# Designing a minibinder against a Moraxellaceae HTH tetR-type domain-containing protein

Target: MTIKKRHVLETALFLFHQEGFSNVGVDRIIAESKIAKMTFYKNFPSKIQLIEACLREESLQIQAAIHEKLARCQTHEPLEKLKAIYNWHHALIHSEGFNGDLFHKAASTFLQQDSEVFAIIDQHKTWQFKLIKAQLLQLQIRQPDTLASLLVNLLDGMLCNAKHDLISSGGVDHDLWQLFEHCLIQQKISLSA

Starting binder: MFTEKEQKEQLRQVAEILLPYFDEPTAKKIREKFEKANLQEKKILIAQLASKFIQKIKKKKKQ

The two are predicted to dock like this:
Amino acid sequence: MTIKKRHVLETALFLFHQEGFSNVGVDRIIAESKIAKMTFYKNFPSKIQLIEACLREESLQIQAAIHEKLARCQTHEPLEKLKAIYNWHHALIHSEGFNGDLFHKAASTFLQQDSEVFAIIDQHKTWQFKLIKAQLLQLQIRQPDTLASLLVNLLDGMLCNAKHDLISSGGVDHDLWQLFEHCLIQQKISLSA
Amino acid sequence: MFTEKEQKEQLRQVAEILLPYFDEPTAKKIREKFEKANLQEKKILIAQLASKFIQKIKKKKKQ
Repeated sequence: MTIKKRHVLETALFLFHQEGFSNVGVDRIIAESKIAKMTFYKNFPSKIQLIEACLREESLQIQAAIHEKLARCQTHEPLEKLKAIYNWHHALIHSEGFNGDLFHKAASTFLQQDSEVFAIIDQHKTWQFKLIKAQLLQLQIRQPDTLASLLVNLLDGMLCNAKHDLISSGGVDHDLWQLFEHCLIQQKISLSA
Repeated sequence: MFTEKEQKEQLRQVAEILLPYFDEPTAKKIREKFEKANLQEKKILIAQLASKFIQKIKKKKKQ
């Protein structure tokens, strides 16, 4: 990727995170990135292709950040890795300037499930599911797919509910790790006889 | 790669893990509401169930 293409991509990512996809036009991205209009269209023939590139980049950045956090774990225990995945998302929603998950914004903006946008979203969710399931398979539990789905959906709900409605009305921050851990303990196959 | 149908089924299975921690009349009402809900509403219902579950756990620890 060229330096100019990356600069446009990063400018667009920032603006889309701040204001969503509908409120940010191509002309504004060109102005903020300070590139020629012709150069923009050579790199991104349309707004939708720019959005697709932004979602792919966001997915890669999230994957890199989570893998870096996993590499810093003190043990190699699956539970520690699962908690690290949870803690990364928990820190994200409490970070200054967090204004909603980019994939959730895309899903709300684009209603056609057969689009490339939805394919990118599905690939990201599948990566997340597989990462979590890989840890659960090491824990000898009854329903690893169901627990992986539980954690993915708790994280997704946490990111979605970081909007105004549930955070302000939730009362309990919903220490969703405690819920997940409780379900995990109930799912363990007892081998300690 | 999960279709909307597959995601709804995954959420249904998650709900069934959580529902045994509620009494039968409450669980029946939640299950009925969950069946009628669209995908986004199902996600919200799971978050609400999770919140109620955590409240029950915290009350138990204080006793």

All structures and outcomes here are computational predictions, with no experiment behind them.

## The binder's first and third helices

Problem: In binder helix 1, Q10 rests on target S149; in helix 3, I46 grazes target L154. What do the substitutions Q10Y and I46E do together?

Solution: The variant ranks worse, and its placement on the target is uncertain. A bulky ring or a charge near leucine could be responsible.

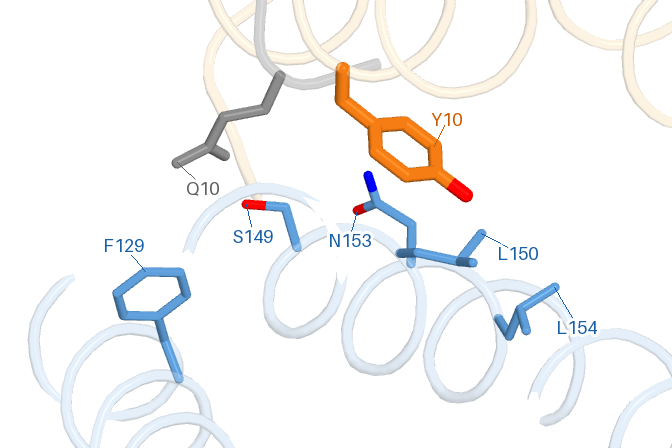
Q10Y near target S149, L150 and N153, with the old side chain gray, the new one orange and the target blue. Dashes in these pictures mark polar contacts in a single prediction; the discussion ignores those that don't recur across predictions.

Problem: Q13 hydrogen-bonds to target T146, and I54 sits against target V172, L176 and L179. How does Q13N with I54L compare?

Solution: It ranks far better and becomes the parent sequence. N13 touches T146 without the hydrogen bond, while L54 meets D175, L176 and L179. Leucine may suit this largely nonpolar patch better, though either substitution could explain the gain.

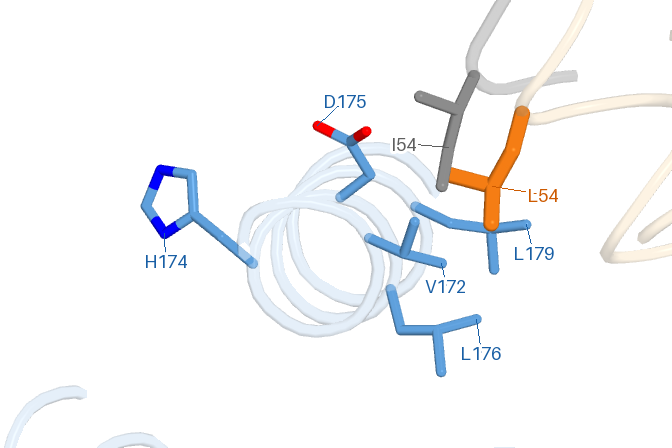
I54L beside target V172, D175, L176 and L179.

Problem: S51 has no stable target partner, and K61 brushes target Q178. What follows from S51K and K61L?

Solution: The pair ranks better and is carried forward. K51 just reaches target V172, L61 makes no lasting contact, and binder I57 now leans on target H182. These small changes do not clearly explain the improvement.

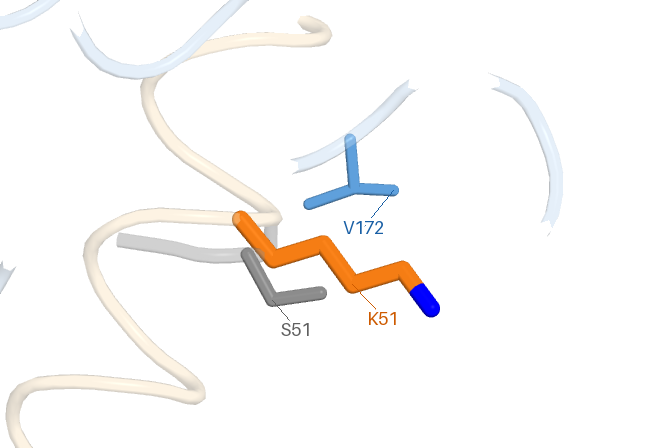
S51K near target V172.

Problem: F2, in the binder's opening loop, lies against target F129, and I17 covers target T146 and C183. What about F2L with I17G?

Solution: This variant ranks far worse, with no reliable placement. Both substitutions remove nonpolar surface, and glycine may also destabilize helix 1.

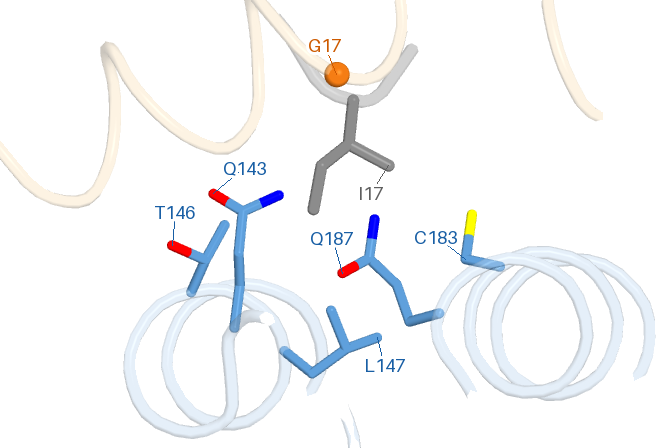
I17G, overlaid on the parent's pose, near target T146 and C183.

Problem: L11 and K43 each lightly touch target N153. How do L11K and K43R fare?

Solution: Together they rank worse. K11 hydrogen-bonds to N153, R43 still only grazes it, and binder I46 now meets it too. Binder L54 gains contact with target L176, but F53 loses target C183. An exposed hydrogen bond may add little, since water is an equally good partner.

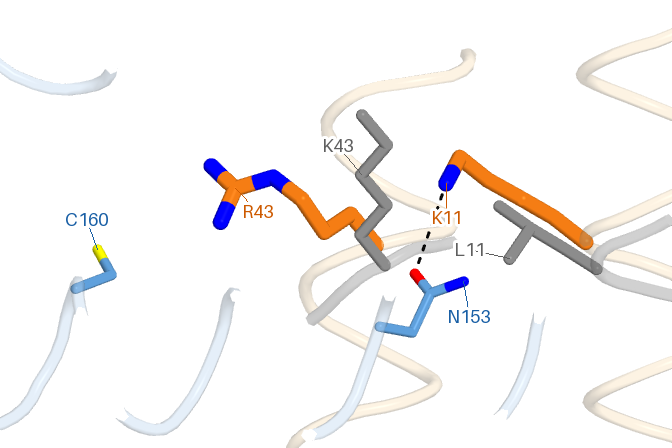
L11K and K43R with target N153 and C160.

Problem: V14 nestles among target T146, S149 and L150, while Y21 hydrogen-bonds to target H182. What happens with V14A and Y21R?

Solution: The result ranks far worse, and no dependable complex emerges. Alanine may underfill valine's site, or arginine may be a poor neighbor for histidine.

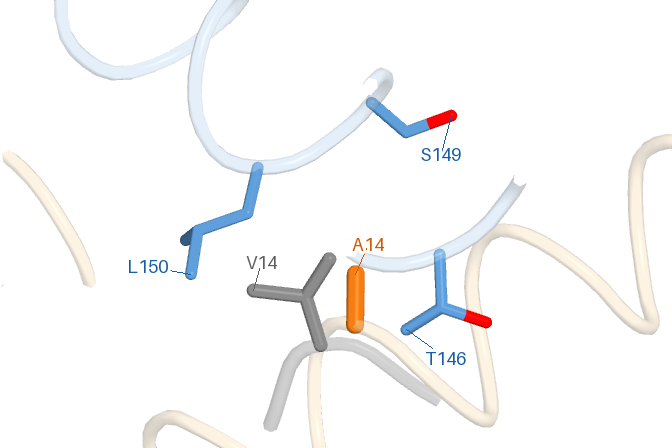
V14A beside target T146, S149 and L150.

## The N-terminus and the helical faces

Problem: M1 rests on target T126, and I57 on target H182. What is the effect of two charges, M1D and I57K?

Solution: The variant ranks far worse. D1 keeps T126 and forms a salt bridge with target K130, but K57 only skims Q178 and H182. Binder F53 and K58 lose target C183 and D175, respectively, although L54 gains L176. Looser packing along helix 3 plausibly outweighs the salt bridge.

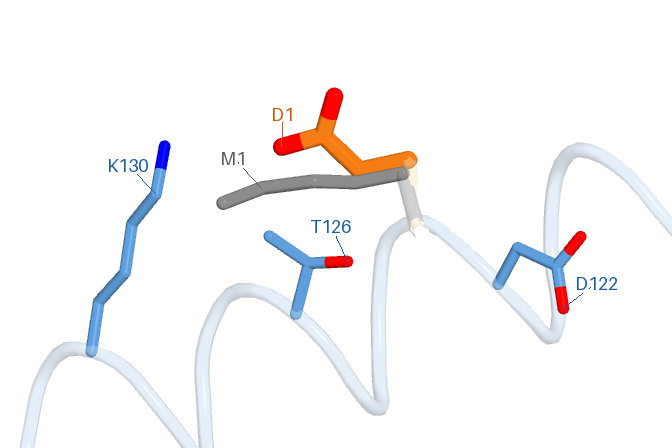
M1D with target D122, T126 and K130.

Problem: M1 contacts target T126, and K43 brushes target N153. Where does M1I with K43G stand?

Solution: Far worse is where it ranks. I1 only grazes target D122 and T126, and G43 has no steady partner. Branched isoleucine may fit less well than flexible methionine, and glycine may weaken helix 3.

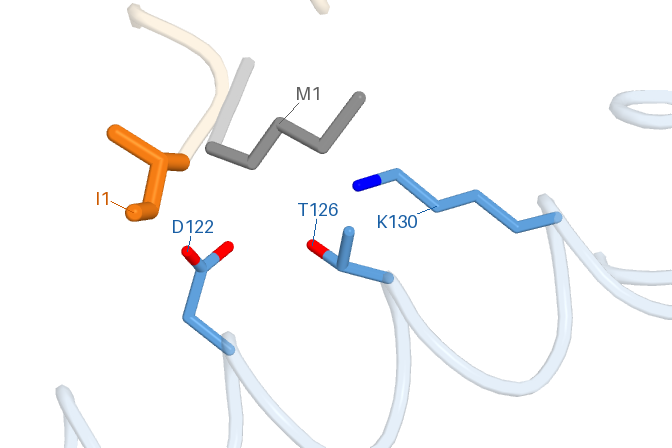
M1I near target D122 and T126.

Problem: N13 touches target T146, and Y21 hydrogen-bonds to target H182. What do N13A and Y21L bring?

Solution: They rank worse. A13 still meets T146, while L21 drops the hydrogen bond and scarcely reaches H182. Either smaller side chain could account for the decline.

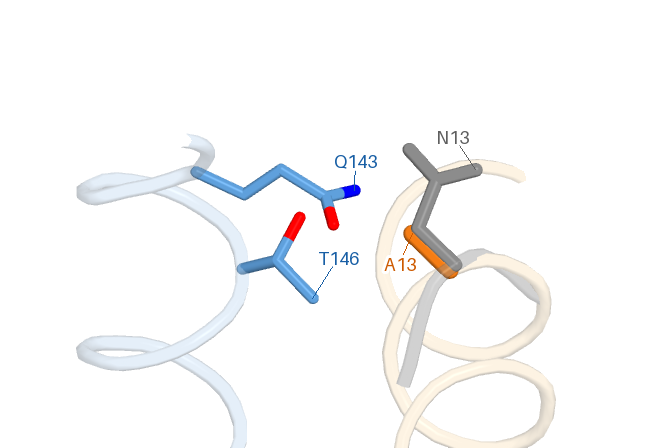
N13A beside target Q143 and T146.

Problem: V14 sits among target T146, S149 and L150. What does V14F do alone?

Solution: It ranks far worse, and the model cannot place it with confidence. The site probably lacks room for an aromatic ring.

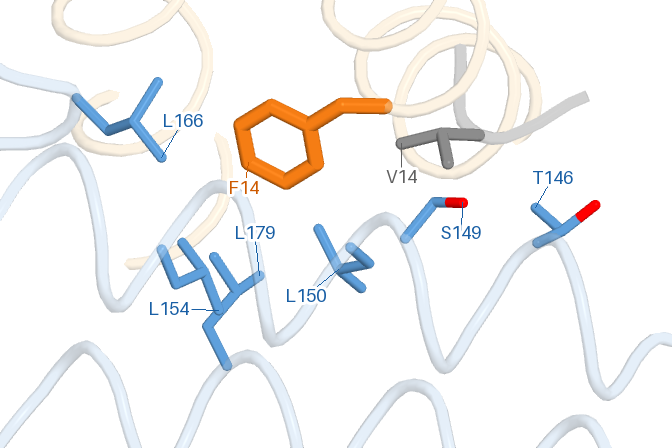
V14F with target T146, S149, L150 and their neighbors.

Problem: I17 contacts target T146 and C183, and F53 contacts target L179, H182 and C183. How does I17H with F53E compare?

Solution: This pair ranks far worse and yields no trustworthy arrangement. Polar groups probably pay a price for leaving water to face this largely nonpolar surface.

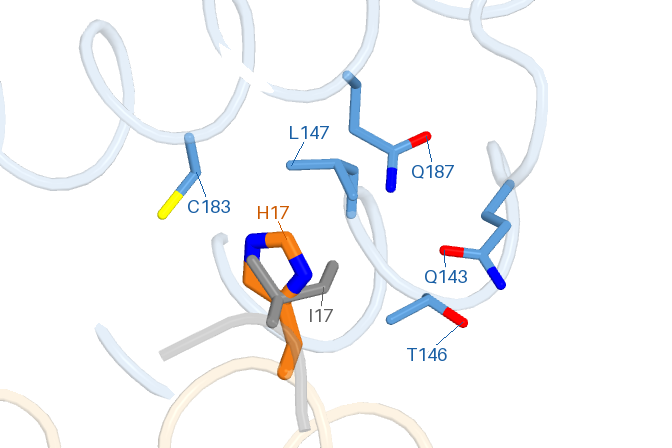
I17H near target T146, L147 and C183.

## Around target G157 and L179

Problem: A47, in helix 3, has no consistent contact with the target. What does A47Y change?

Solution: The variant ranks better and becomes the parent sequence. Y47 spreads over target G157, M158, N161 and L176 and hydrogen-bonds to D165. Binder K51 gains a salt bridge to D165 and L54 gains H174 and L176, while K58 loses its salt bridge to D175. Target G157, having no side chain, likely leaves a hollow that the ring fills.

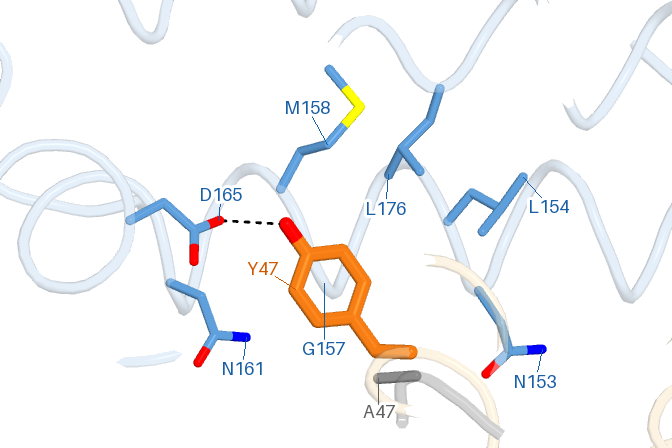
A47Y with target G157, M158, N161, D165 and L176.

Problem: V14 contacts target T146, S149 and L150, and Y47 covers the patch around target G157. What comes of V14S with Y47I?

Solution: It ranks far worse, and the binder shifts. S14 keeps L150 and hydrogen-bonds to N153, while I47 reaches only L154 and G157. Binder F2, Q10 and L11 gain contacts, but M1, N13 and L54 lose some. Reduced packing at both substituted sites is a likely cause.

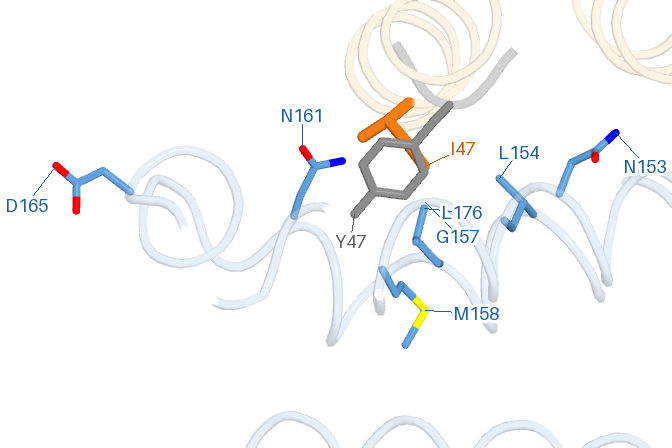
Y47I among target L154, G157, M158 and N161.

Problem: Y21 leans on and hydrogen-bonds to target H182, and F53 lies against target L179 and H182. How do Y21L and F53A fare?

Solution: The combination ranks better and is adopted. L21 brushes L179 and H182, A53 grazes L179, and binder M1 loses a backbone hydrogen bond to target T126. The contacts do not explain the gain. Y21L earlier ranked worse alongside N13A, so its effect cannot be separated from its companions or the parent sequence.

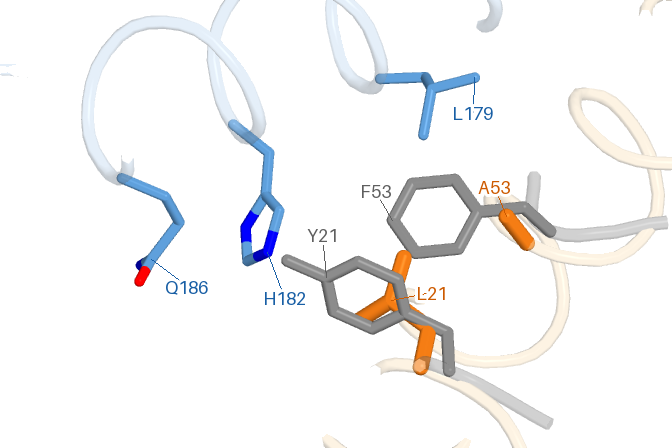
Y21L and F53A near target L179, H182 and Q186.

Problem: Y47 covers target G157, M158, N161 and L176, and L54 meets target D175, L176 and L179. What about Y47F with L54M?

Solution: The variant ranks about the same, so the parent sequence stays. F47 keeps those partners and adds L154, M54 contacts L176, Q178 and L179, and binder I17 gains target L147. The ring at 47 seems to matter more than its hydroxyl.

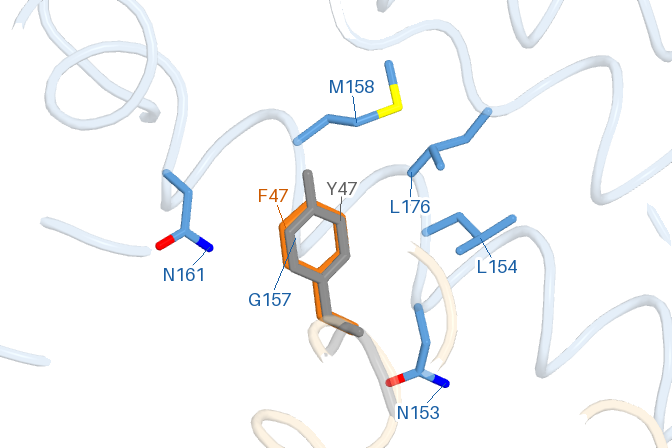
Y47F with target L154, G157, M158, N161 and L176.

Problem: M1 now only skims target D122 and T126, and L18 rests on target L179. What do M1L and L18W do?

Solution: They rank far worse. L1 moves to target F129, and W18 spans L150, L179 and C183. Binder Q10 gains target S149, but V14 loses it and I17 loses T146. Tryptophan may wedge helix 1 out of its seat, though M1L could contribute.

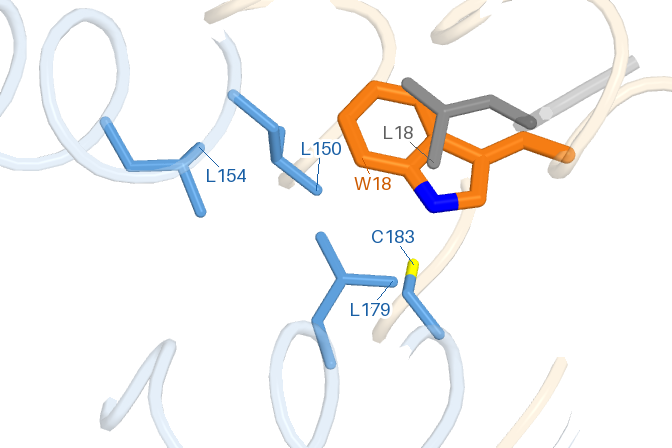
L18W among target L150, L154, L179 and C183.

## What the target asks of a binder

The best design carries Q13N, Y21L, A47Y, S51K, F53A, I54L and K61L. It ranks far better than the start and has a confidently predicted interface.

Final binder: MFTEKEQKEQLRNVAEILLPLFDEPTAKKIREKFEKANLQEKKILIYQLAKKALQKIKKKLKQ

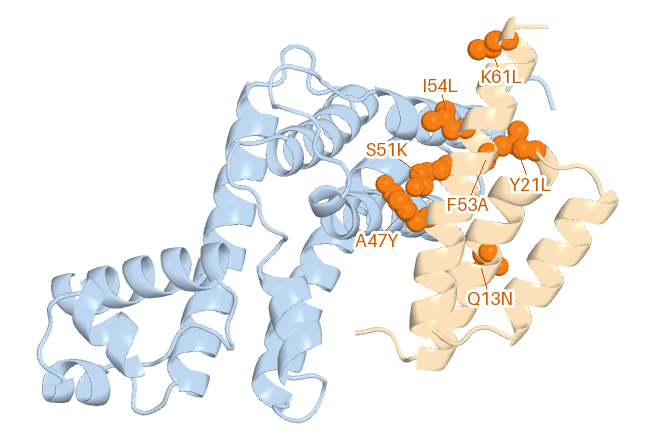
The final complex, with the target pale blue, the binder pale orange and side chains that differ from the start as orange spheres.

The predictions favor a mostly nonpolar, closely fitted interface. In helix 1, they favor compact V14 against target T146, S149 and L150, with N13 on T146, I17 on T146 and C183, and L18 on L179. Binder F2 adds an aromatic contact with target F129.

In helix 3, they favor tyrosine or phenylalanine at 47 over target G157, M158, N161 and L176, leucine or methionine at 54 against L176 and L179, and I57 against L179 and H182. Binder positions 21 and 53 need not be aromatic.

They disfavor a ring at 14. Judging from paired substitutions, it is also best to avoid shrinking V14, enlarging L18, putting glycine in the helices, or trading nonpolar packing for charges and hydrogen bonds.